Mutations in an antibody Fv directed at a Cro/C1-type HTH protein

The target is a Cro/C1-type HTH DNA-binding domain-containing protein from Lactonifactor.

Target sequence: MINPSAQELLHFFKYTMKLQGLSAVDTAALMGIEPQALCRLLSDTSLTFQQAVCIASALNCQIQVEDKREGGEKEFTCKSYSPFSK

Starting Fv, numbered sequentially along each chain: VH: QVQLQESGPGLVKPSETLSLTCTVSGGSINNEHVLWTWIRQSPGKGLEWIGHITYEGKTYYNPSLKSRLTISIDTSKTQFSLKLSSVTAADTAIYYCVRNDFPEDLAIWGQGTMVTVSS VL: DIQMTQSPSSLSASVGDRVTITCQASQDIGDDLNWYQQKPGKAPKLLIYDADKLQTGVPSRFSGSGSGTDFTFTISSLQPEDIATYFCQHPSLFNVAFGGGTKVEIK

Structure prediction before any mutation:
């Protein structure tokens, strides 16, 4: 079984930026960092969880951990708003 | 199949408000993956982005125009509009409305409408 | 604010020639760069997105390359119907930027 890798997560972030009409410069501005720093993060498969949460937050995405056993519940989330939603 | 058509007065006096409407046909304006955009083109400045609006009414304005600019959307009429106050000759341009679809970066442009600011 | 510097402002070439147009961004924009074609009296038409991806229905003689700050648009073999002005564009939610354009003529 393949778990989501950092590579898959970074691909998801890049795709989500496209879906929301956000350039890399736009996303970096939302995060309060330089565009070059974001470009490094988006290509770095060893990024920290805190960095992933920061990117996800800028993209109005939620990172969740789900217990896959019967009736499992999520215990950890991060939320933000999409520029295209209410 | 989706078509956009700009409409409004072609002549506007200085200091007055420029007002344009984009009518959308052949498709829904209620789409969460679309930006509805105004762009203008003049001999002096070439192509210039004015702003975006989403179907829910969230706006994004060119900082250089923001103080004079209002973009709005009317989903019941399948229209979105532009108001630019206190116009000068520098606002003379062809005005285009544009539909930007994501993630595929599809762009559908209206034919454009000439607006002249003159006494 | 991102500024796009496009060169040359005009060029003249023969049918069959390779044509190259460049665009430079004032800061690193990754591959967030589009190329448009505008024929006289018409709205711009998107040819290339994400620096190097060809839009559906666009002839393969058109291509783009580059990333970061330096971008190139190429017509491999100029055709009479390619007479137009070409623009680079940085798409953005917060600040869309256009190049000044390159007028391409047949000599």
């Amino acid at each position: 079984m393949i778990n989501p890798s950092a590579q898959e997560l970074l691909h998801f972030f890049k795709y989500t930026m496209k879906l929301q009409g956000l350039s890399a410069v736009d996303t970096a501005a939302l995060m309060g960092i330089e565009p070059q720093a974001l470009c490094r993060l988006l290509s770095d498969t060893s990024l920290t969880f805190q960095q992933a949460v920061c990117i996800a937050s800028a993209l109005n995405c939620q990172i969740q951990v789900e217990d896959k056993r019967e009736g499992g519940e999520k215990e950890f989330t991060c939320k933000s708003y999409s520029p295209f939603s209410k | 199949q989706v078509q956009l058509q700009e409409s409004g007065p072609g002549l506007v006096k200085p200091s007055e408000t420029l007002s344009l409407t984009c009518t959308v046909s052949g498709g829904s304006i209620n789409n969460e993956h679309v930006l509805w955009t105004w762009i203008r083109q003049s001999p002096g400045k070439g192509l210039e982005w004015i702003g975006h609006i989403t179907y829910e009414g969230k706006t994004y304005y060119n900082p250089s125009l923001k103080s004079r600019l209002t973009i709005s959307i009317d989903t019941s009429k399948t229209q979105f509009s532009l108001k630019l106050s206190s116009v000068t000759a520098a606002d003379t341009a062809i005005y285009y409305c544009v539909r930007n679809d994501f993630p595929e970066d599809l762009a559908i442009w209206g034919q454009g409408t000439m607006v002249t600011v003159s006494s | 604010d991102i500024q796009m510097t496009q060169s040359p402002s005009s060029l003249s070439a023969s049918v069959g020639d390779r044509v190259t147009i460049t665009c430079q961004a004032s800061q690193d924009i990754g591959d967030d760069l589009n190329w448009y074609q505008q024929k006289p009296g018409k709205a711009p038409k998107l040819l290339i997105y994400d620096a190097d991806k060809l839009q559906t229905g666009v002839p393969s003689r058109f291509s783009g390359s580059g990333s970061g700050t330096d971008f190139t648009f190429t017509i491999s073999s100029l055709q009479p119907e390619d007479i137009a002005t070409y623009f680079c564009q940085h798409p953005s939610l917060f600040n869309v930027a256009f190049g000044g354009g390159t007028k391409v003529e047949i000599k």

Every structure and every judgment of binding here comes from computation, not from experiment.

1. On this prediction, heavy-chain F102T in CDR-H3 would make binding stronger than in the starting design. The phenylalanine rests against target L19 and G21. Threonine keeps the G21 contact and hydrogen-bonds to the backbone of target K18 and L19, while heavy-chain P103 loses touch with target Y15. A small hydroxyl side chain probably suits this accessible backbone better than a ring does. The variant becomes the baseline.

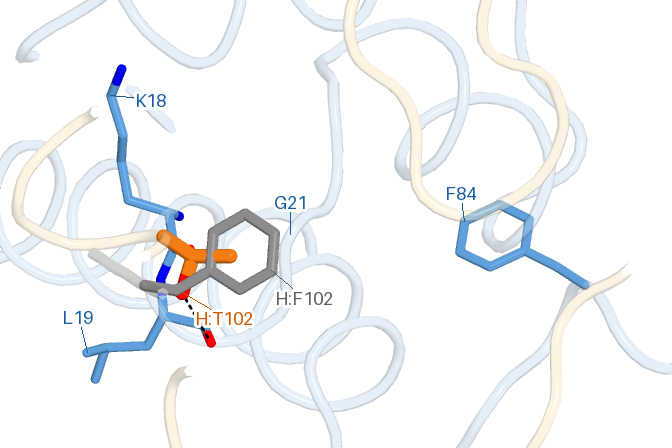
Heavy-chain F102T, old side chain in gray and new in orange, with target K18, L19, G21 and F84 in blue. In every panel, a dashed line is a polar contact in that particular model; the text counts only contacts that most of the models share.

2. If light-chain D50Q is introduced into CDR-L2, binding is predicted to weaken. Aspartate forms a salt bridge with target K18, whereas neutral glutamine hardly reaches the lysine. The lost charge pairing is the likely cost, and D50 stays.

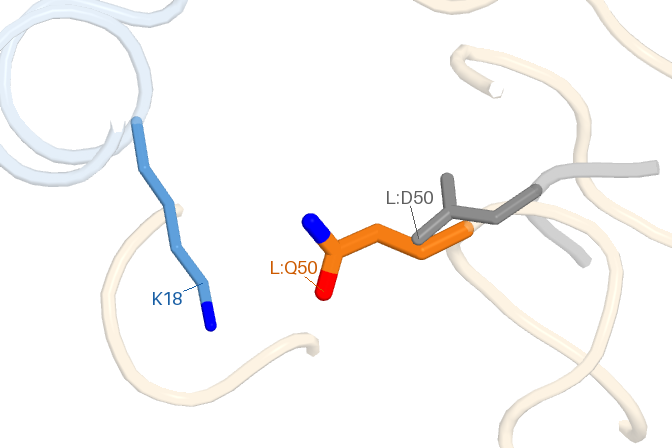
Light-chain D50Q beside target K18.

3. Heavy-chain P103I with light-chain S92E seems to hurt predicted binding badly. In the baseline, the CDR-H3 proline lies against target L19 and the CDR-L3 serine hydrogen-bonds to target D26. The variant has no reliable modelled pose and is dropped. Glutamate could repel D26, and removing proline could loosen the loop, but the two effects cannot be separated.

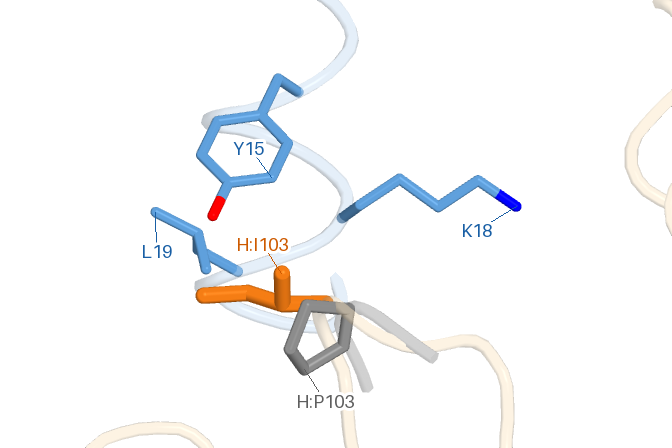
Heavy-chain P103I overlaid on the baseline pose, with target Y15, K18 and L19.

4. On this prediction, light-chain S92P would make binding much weaker. Proline lacks the hydroxyl that can bond to target D26, and it also restricts the backbone. Either could matter, since the model cannot place this variant with confidence. Serine is retained.

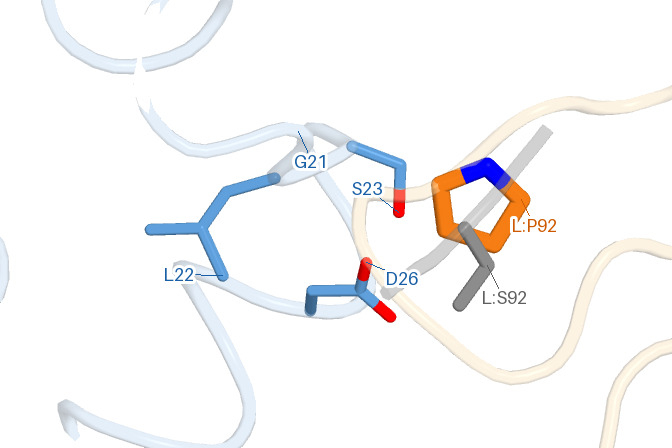
Light-chain S92P overlaid on the baseline pose, with target G21, L22, S23 and D26.

5. If light-chain L93F is introduced into CDR-L3, binding is expected to weaken sharply. Leucine sits against target L22 while its backbone hydrogen-bonds to target G21 and D26. No dependable pose emerges for phenylalanine, whose rigid ring may not fit where the backbones approach so closely. The baseline stands.

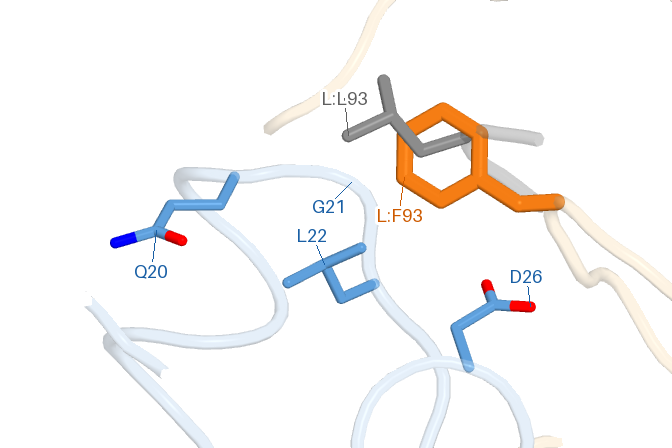
Light-chain L93F with target Q20, G21, L22 and D26.

6. The heavy-chain D105S mutation in CDR-H3 seems to do almost nothing to predicted binding. Aspartate lies along target K18 and forms a salt bridge with it; serine only grazes it. Elsewhere, light-chain D28 gains contact with target Q36. This bridge appears more dispensable than the one from light-chain D50, but the mutation is not kept.

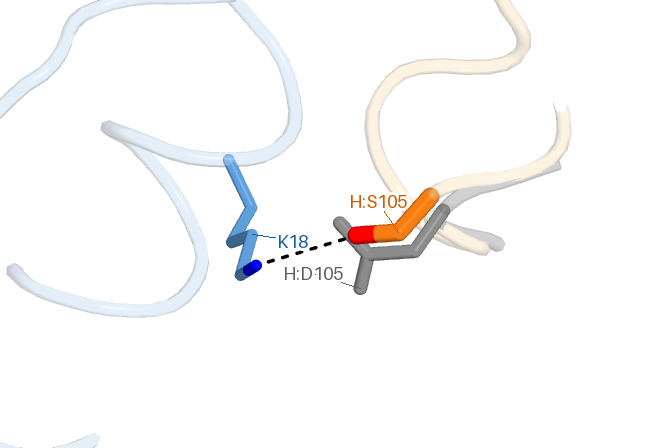
Heavy-chain D105S beside target K18.

7. On this prediction, heavy-chain D105N with light-chain L93K would make binding stronger. Asparagine replaces the salt bridge to target K18 with a hydrogen bond. The new lysine preserves leucine's contacts with target G21, L22 and D26 and adds a hydrogen bond to the backbone of target Q20. Light-chain D28 again meets target Q36. A flexible chain with a polar tip plausibly suits position 93, though neither mutation can take sole credit. Both enter the baseline.

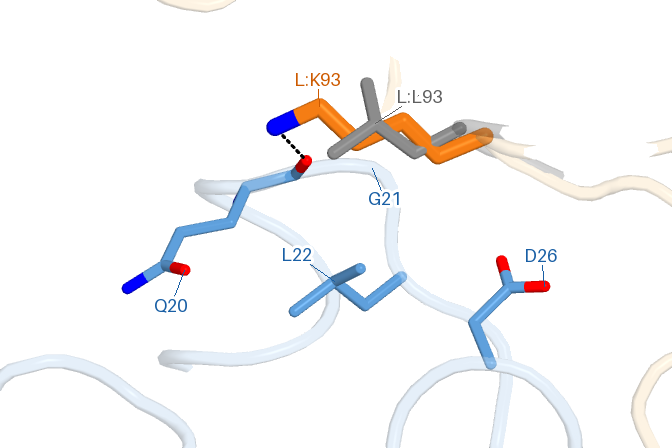
Light-chain L93K with target Q20, G21, L22 and D26.

8. If heavy-chain H33N and light-chain G30P, D50F and F94G are introduced, predicted binding falls steeply. In the baseline, H33 of CDR-H1 touches target L19 and bonds to its backbone, G30 skims target C39, D50 pairs with target K18, and F94 of CDR-L3 covers target L22, D26 and L30. The variant cannot be placed reliably and is discarded. Losing both a charge and a large nonpolar surface may contribute.

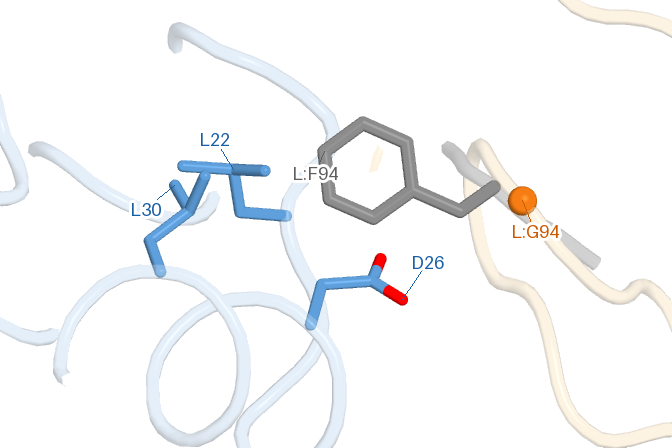
Light-chain F94G overlaid on the baseline pose, with target L22, D26 and L30.

9. Combining heavy-chain L35E and P103D with light-chain D28E and Y49L seems to hurt predicted binding. Residue 35 remains marginal, and framework residue 49 has no steady contact either way. D103 keeps target L19 but loses K18, E28 trades target C39 for P35 while keeping Q36, and light-chain F94 loses target L30. Reduced packing may explain the decline, and none of the four is kept.

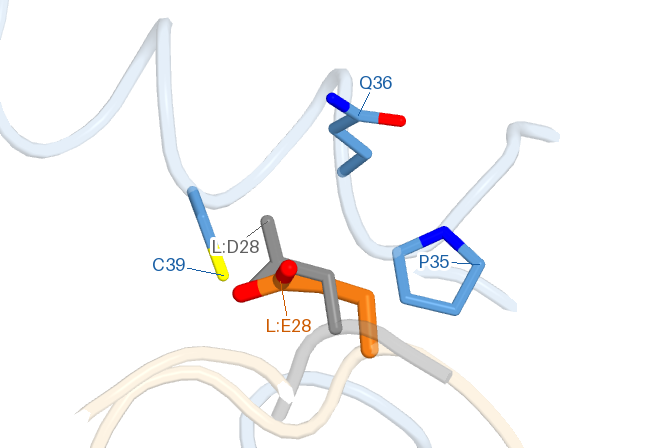
Light-chain D28E with target P35, Q36 and C39.

10. On this prediction, light-chain S92Y would make binding far weaker. No trustworthy pose is found, and serine stays. Tyrosine also has a hydroxyl, but carries it much farther from the backbone. Together with the proline result, this suggests that bonding to target D26 calls for a short donor.

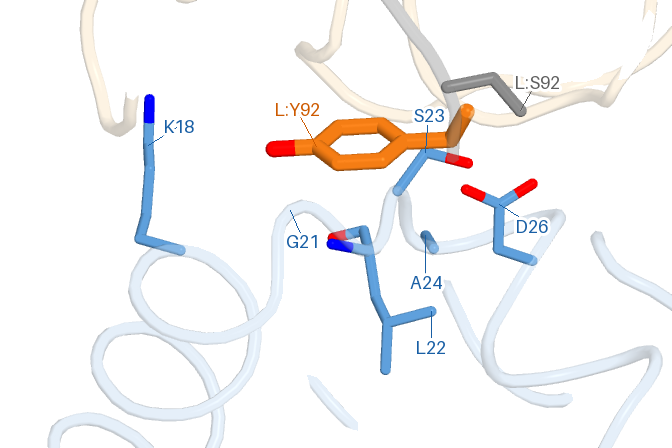
Light-chain S92Y overlaid on the baseline pose, with target K18, G21 to A24, and D26.

11. If light-chain G30F is introduced into CDR-L1, binding is predicted to stay about the same. Glycine scarcely meets target C39, whereas phenylalanine spreads over target A24, C39 and L42. The contacts do not explain why this added packing brings no gain. The baseline is unchanged.

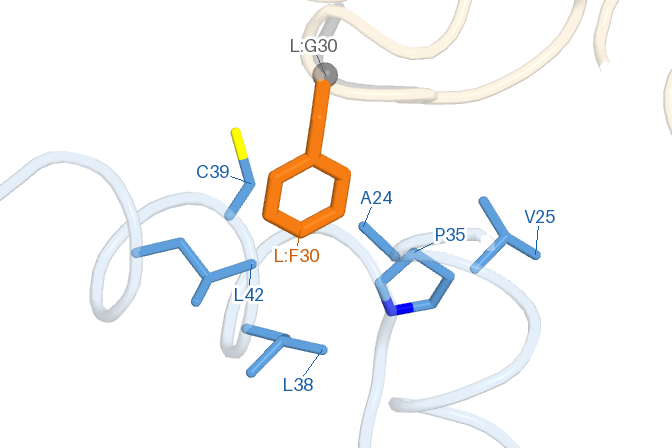
Light-chain G30F with target A24, V25, P35, L38, C39 and L42.

12. The CDR-H1 pair heavy-chain H33Y and L35F seems to hurt predicted binding greatly. Y33 still touches target L19 but lacks histidine's bond to its backbone. F35 presses on target Q20 and G21, where leucine only brushed G21. Meanwhile, heavy-chain T102 loses target G21 and light-chain F94 loses target L30, so the larger rings may displace neighbouring contacts. The pair is set aside.

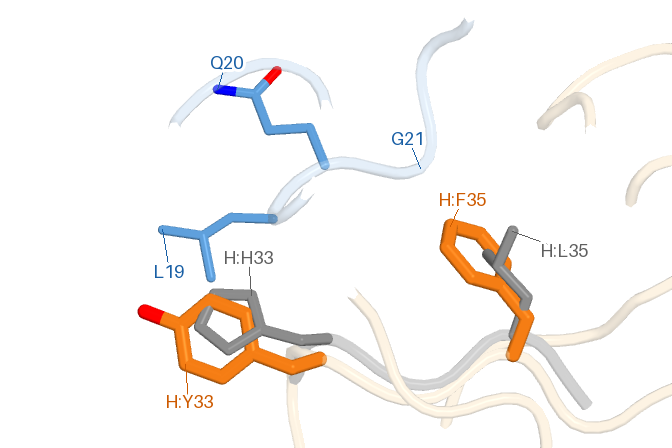
Heavy-chain H33Y and L35F with target L19, Q20 and G21.

13. On this prediction, heavy-chain H33F and P103T with light-chain G30F and S92P would make binding much weaker. These mutations remove the side chains that hydrogen-bond to target L19 and D26, and the model settles on no credible pose. S92P was very damaging alone and may suffice to explain the result. The baseline holds.

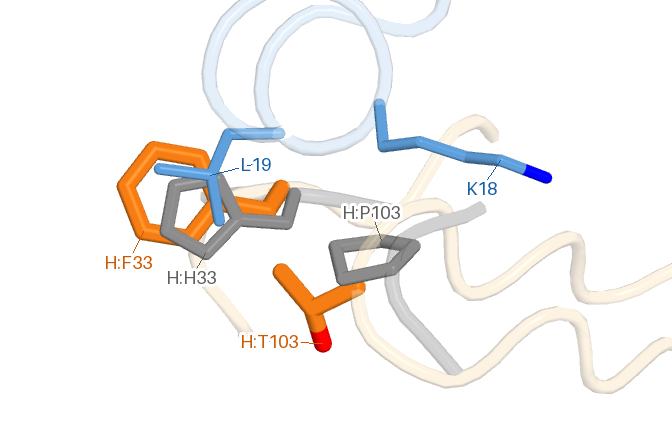
Heavy-chain H33F and P103T overlaid on the baseline pose, with target K18 and L19.

14. If heavy-chain L35F is introduced alone, binding is expected to weaken. The ring again meets target Q20 and G21, and light-chain K93 gains packing against G21. However, K93 loses its backbone bond to target D26, heavy-chain T102 leaves target G21, and light-chain F94 leaves target L30. In this setting the extra bulk apparently costs more than it supplies, so the variant is not adopted.

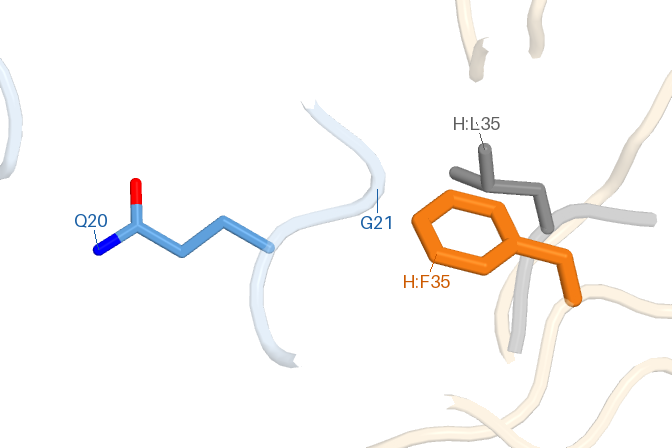
Heavy-chain L35F with target Q20 and G21.

15. Heavy-chain K58E with light-chain G30F seems to leave predicted binding much as it was. Position 58 in CDR-H2 makes no lasting target contact with either charge. F30 lies against target A24 and C39, again without evident benefit. Neither mutation is carried forward.

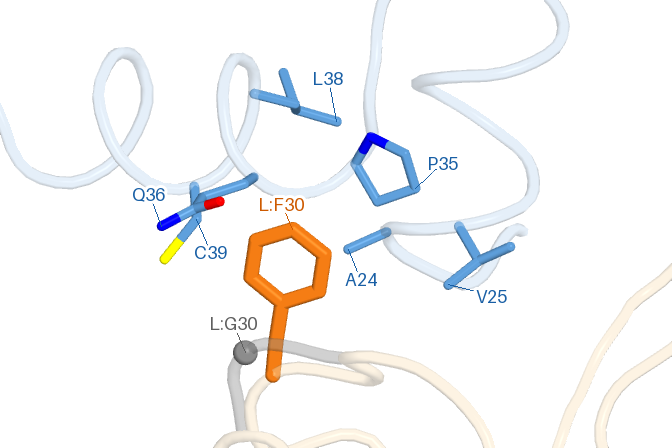
Light-chain G30F with target A24, V25, P35, Q36, L38 and C39.

16. On this prediction, heavy-chain N105V with light-chain I29V, D32G and F94L would make binding far weaker. In the baseline, N105 bonds to target K18, I29 touches target V25, D32 meets target S23 and bonds to the A24 backbone, and F94 covers target L22, D26 and L30. Two polar groups vanish and two nonpolar side chains shrink, but without a reliable pose the blame cannot be divided. All four are dropped.

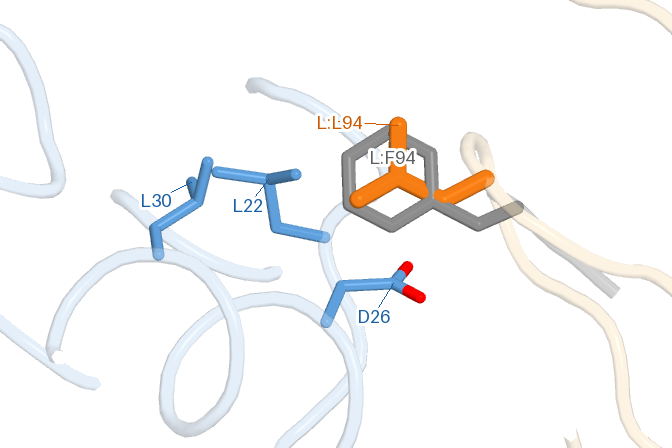
Light-chain F94L with target L22, D26 and L30.

17. If heavy-chain T102K and light-chain G30Y are introduced, predicted binding stays about the same. K102 lies against target K18 and L19, giving up threonine's bond to the K18 backbone and its G21 contact. Y30 covers target A24, C39 and L42 and hydrogen-bonds to target K14 and the L42 backbone. A loss may offset a gain, or both may matter little. The baseline remains.

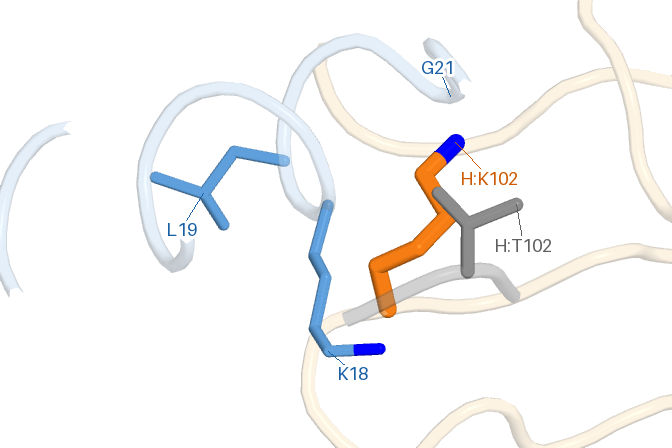
Heavy-chain T102K with target K18, L19 and G21.

18. Combining heavy-chain H33Y and L35F with light-chain I29L and G30F seems to help predicted binding. Y33 touches target L19 without the former hydrogen bond, and F35 meets target Q20 and G21. L29 only skims target A24, V25 and C39, where isoleucine rested on V25. F30 covers target K14, A24, C39 and L42, and light-chain H90 gains a hydrogen bond to target S23. The same heavy-chain pair fares very poorly in variant 12, so the two light-chain mutations together reverse that result, perhaps by letting the Fv settle differently. I29L is never tested alone. All four are kept.

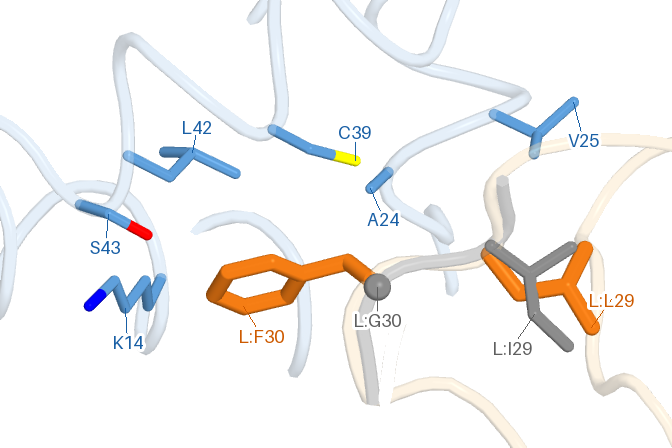
Light-chain G30F and I29L with target K14, A24, V25, C39, L42 and S43.

Variant 18 is the best design overall, carrying heavy-chain H33Y, L35F, F102T and D105N and light-chain I29L, G30F and L93K. It is predicted to bind far better than the starting Fv, with moderate confidence in its modelled interface.

Final sequence: VH: QVQLQESGPGLVKPSETLSLTCTVSGGSINNEYVFWTWIRQSPGKGLEWIGHITYEGKTYYNPSLKSRLTISIDTSKTQFSLKLSSVTAADTAIYYCVRNDTPENLAIWGQGTMVTVSS VL: DIQMTQSPSSLSASVGDRVTITCQASQDLFDDLNWYQQKPGKAPKLLIYDADKLQTGVPSRFSGSGSGTDFTFTISSLQPEDIATYFCQHPSKFNVAFGGGTKVEIK

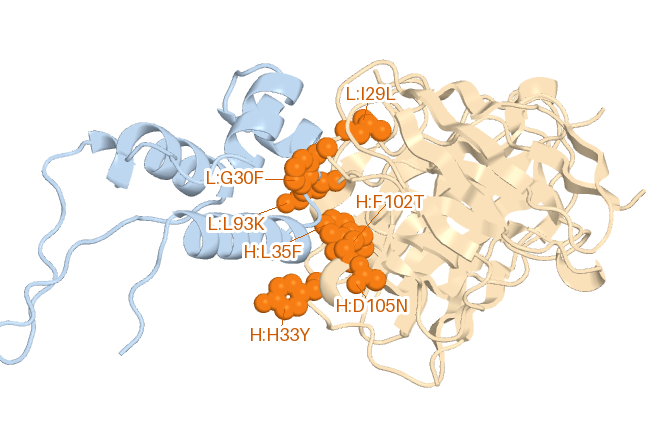
The whole final complex, with the target in pale blue, the binder in pale orange and side chains that differ from the start as orange spheres.

The predictions favor a binder that grips the target from K18 to D26, with CDR-L3 at the centre. On the light chain, they prefer a small hydrogen-bonding serine at 92 for target D26, a flexible side chain such as lysine at 93 along target Q20 to L22, and an acid at 50 for target K18. Light-chain D32 and F94 also appear worth preserving, although they are altered only alongside other residues.

On the heavy chain, the predictions favor threonine over phenylalanine at 102, facing the target backbone, and retain proline at 103 against target L19. Position 105 needs no charge. Aromatic rings at heavy-chain 33 and 35 are favored only in company with light-chain L29 and F30. The changes to avoid, on these predictions, are proline or bulk at light-chain 92, phenylalanine at light-chain 93 and loss of the charge at light-chain 50.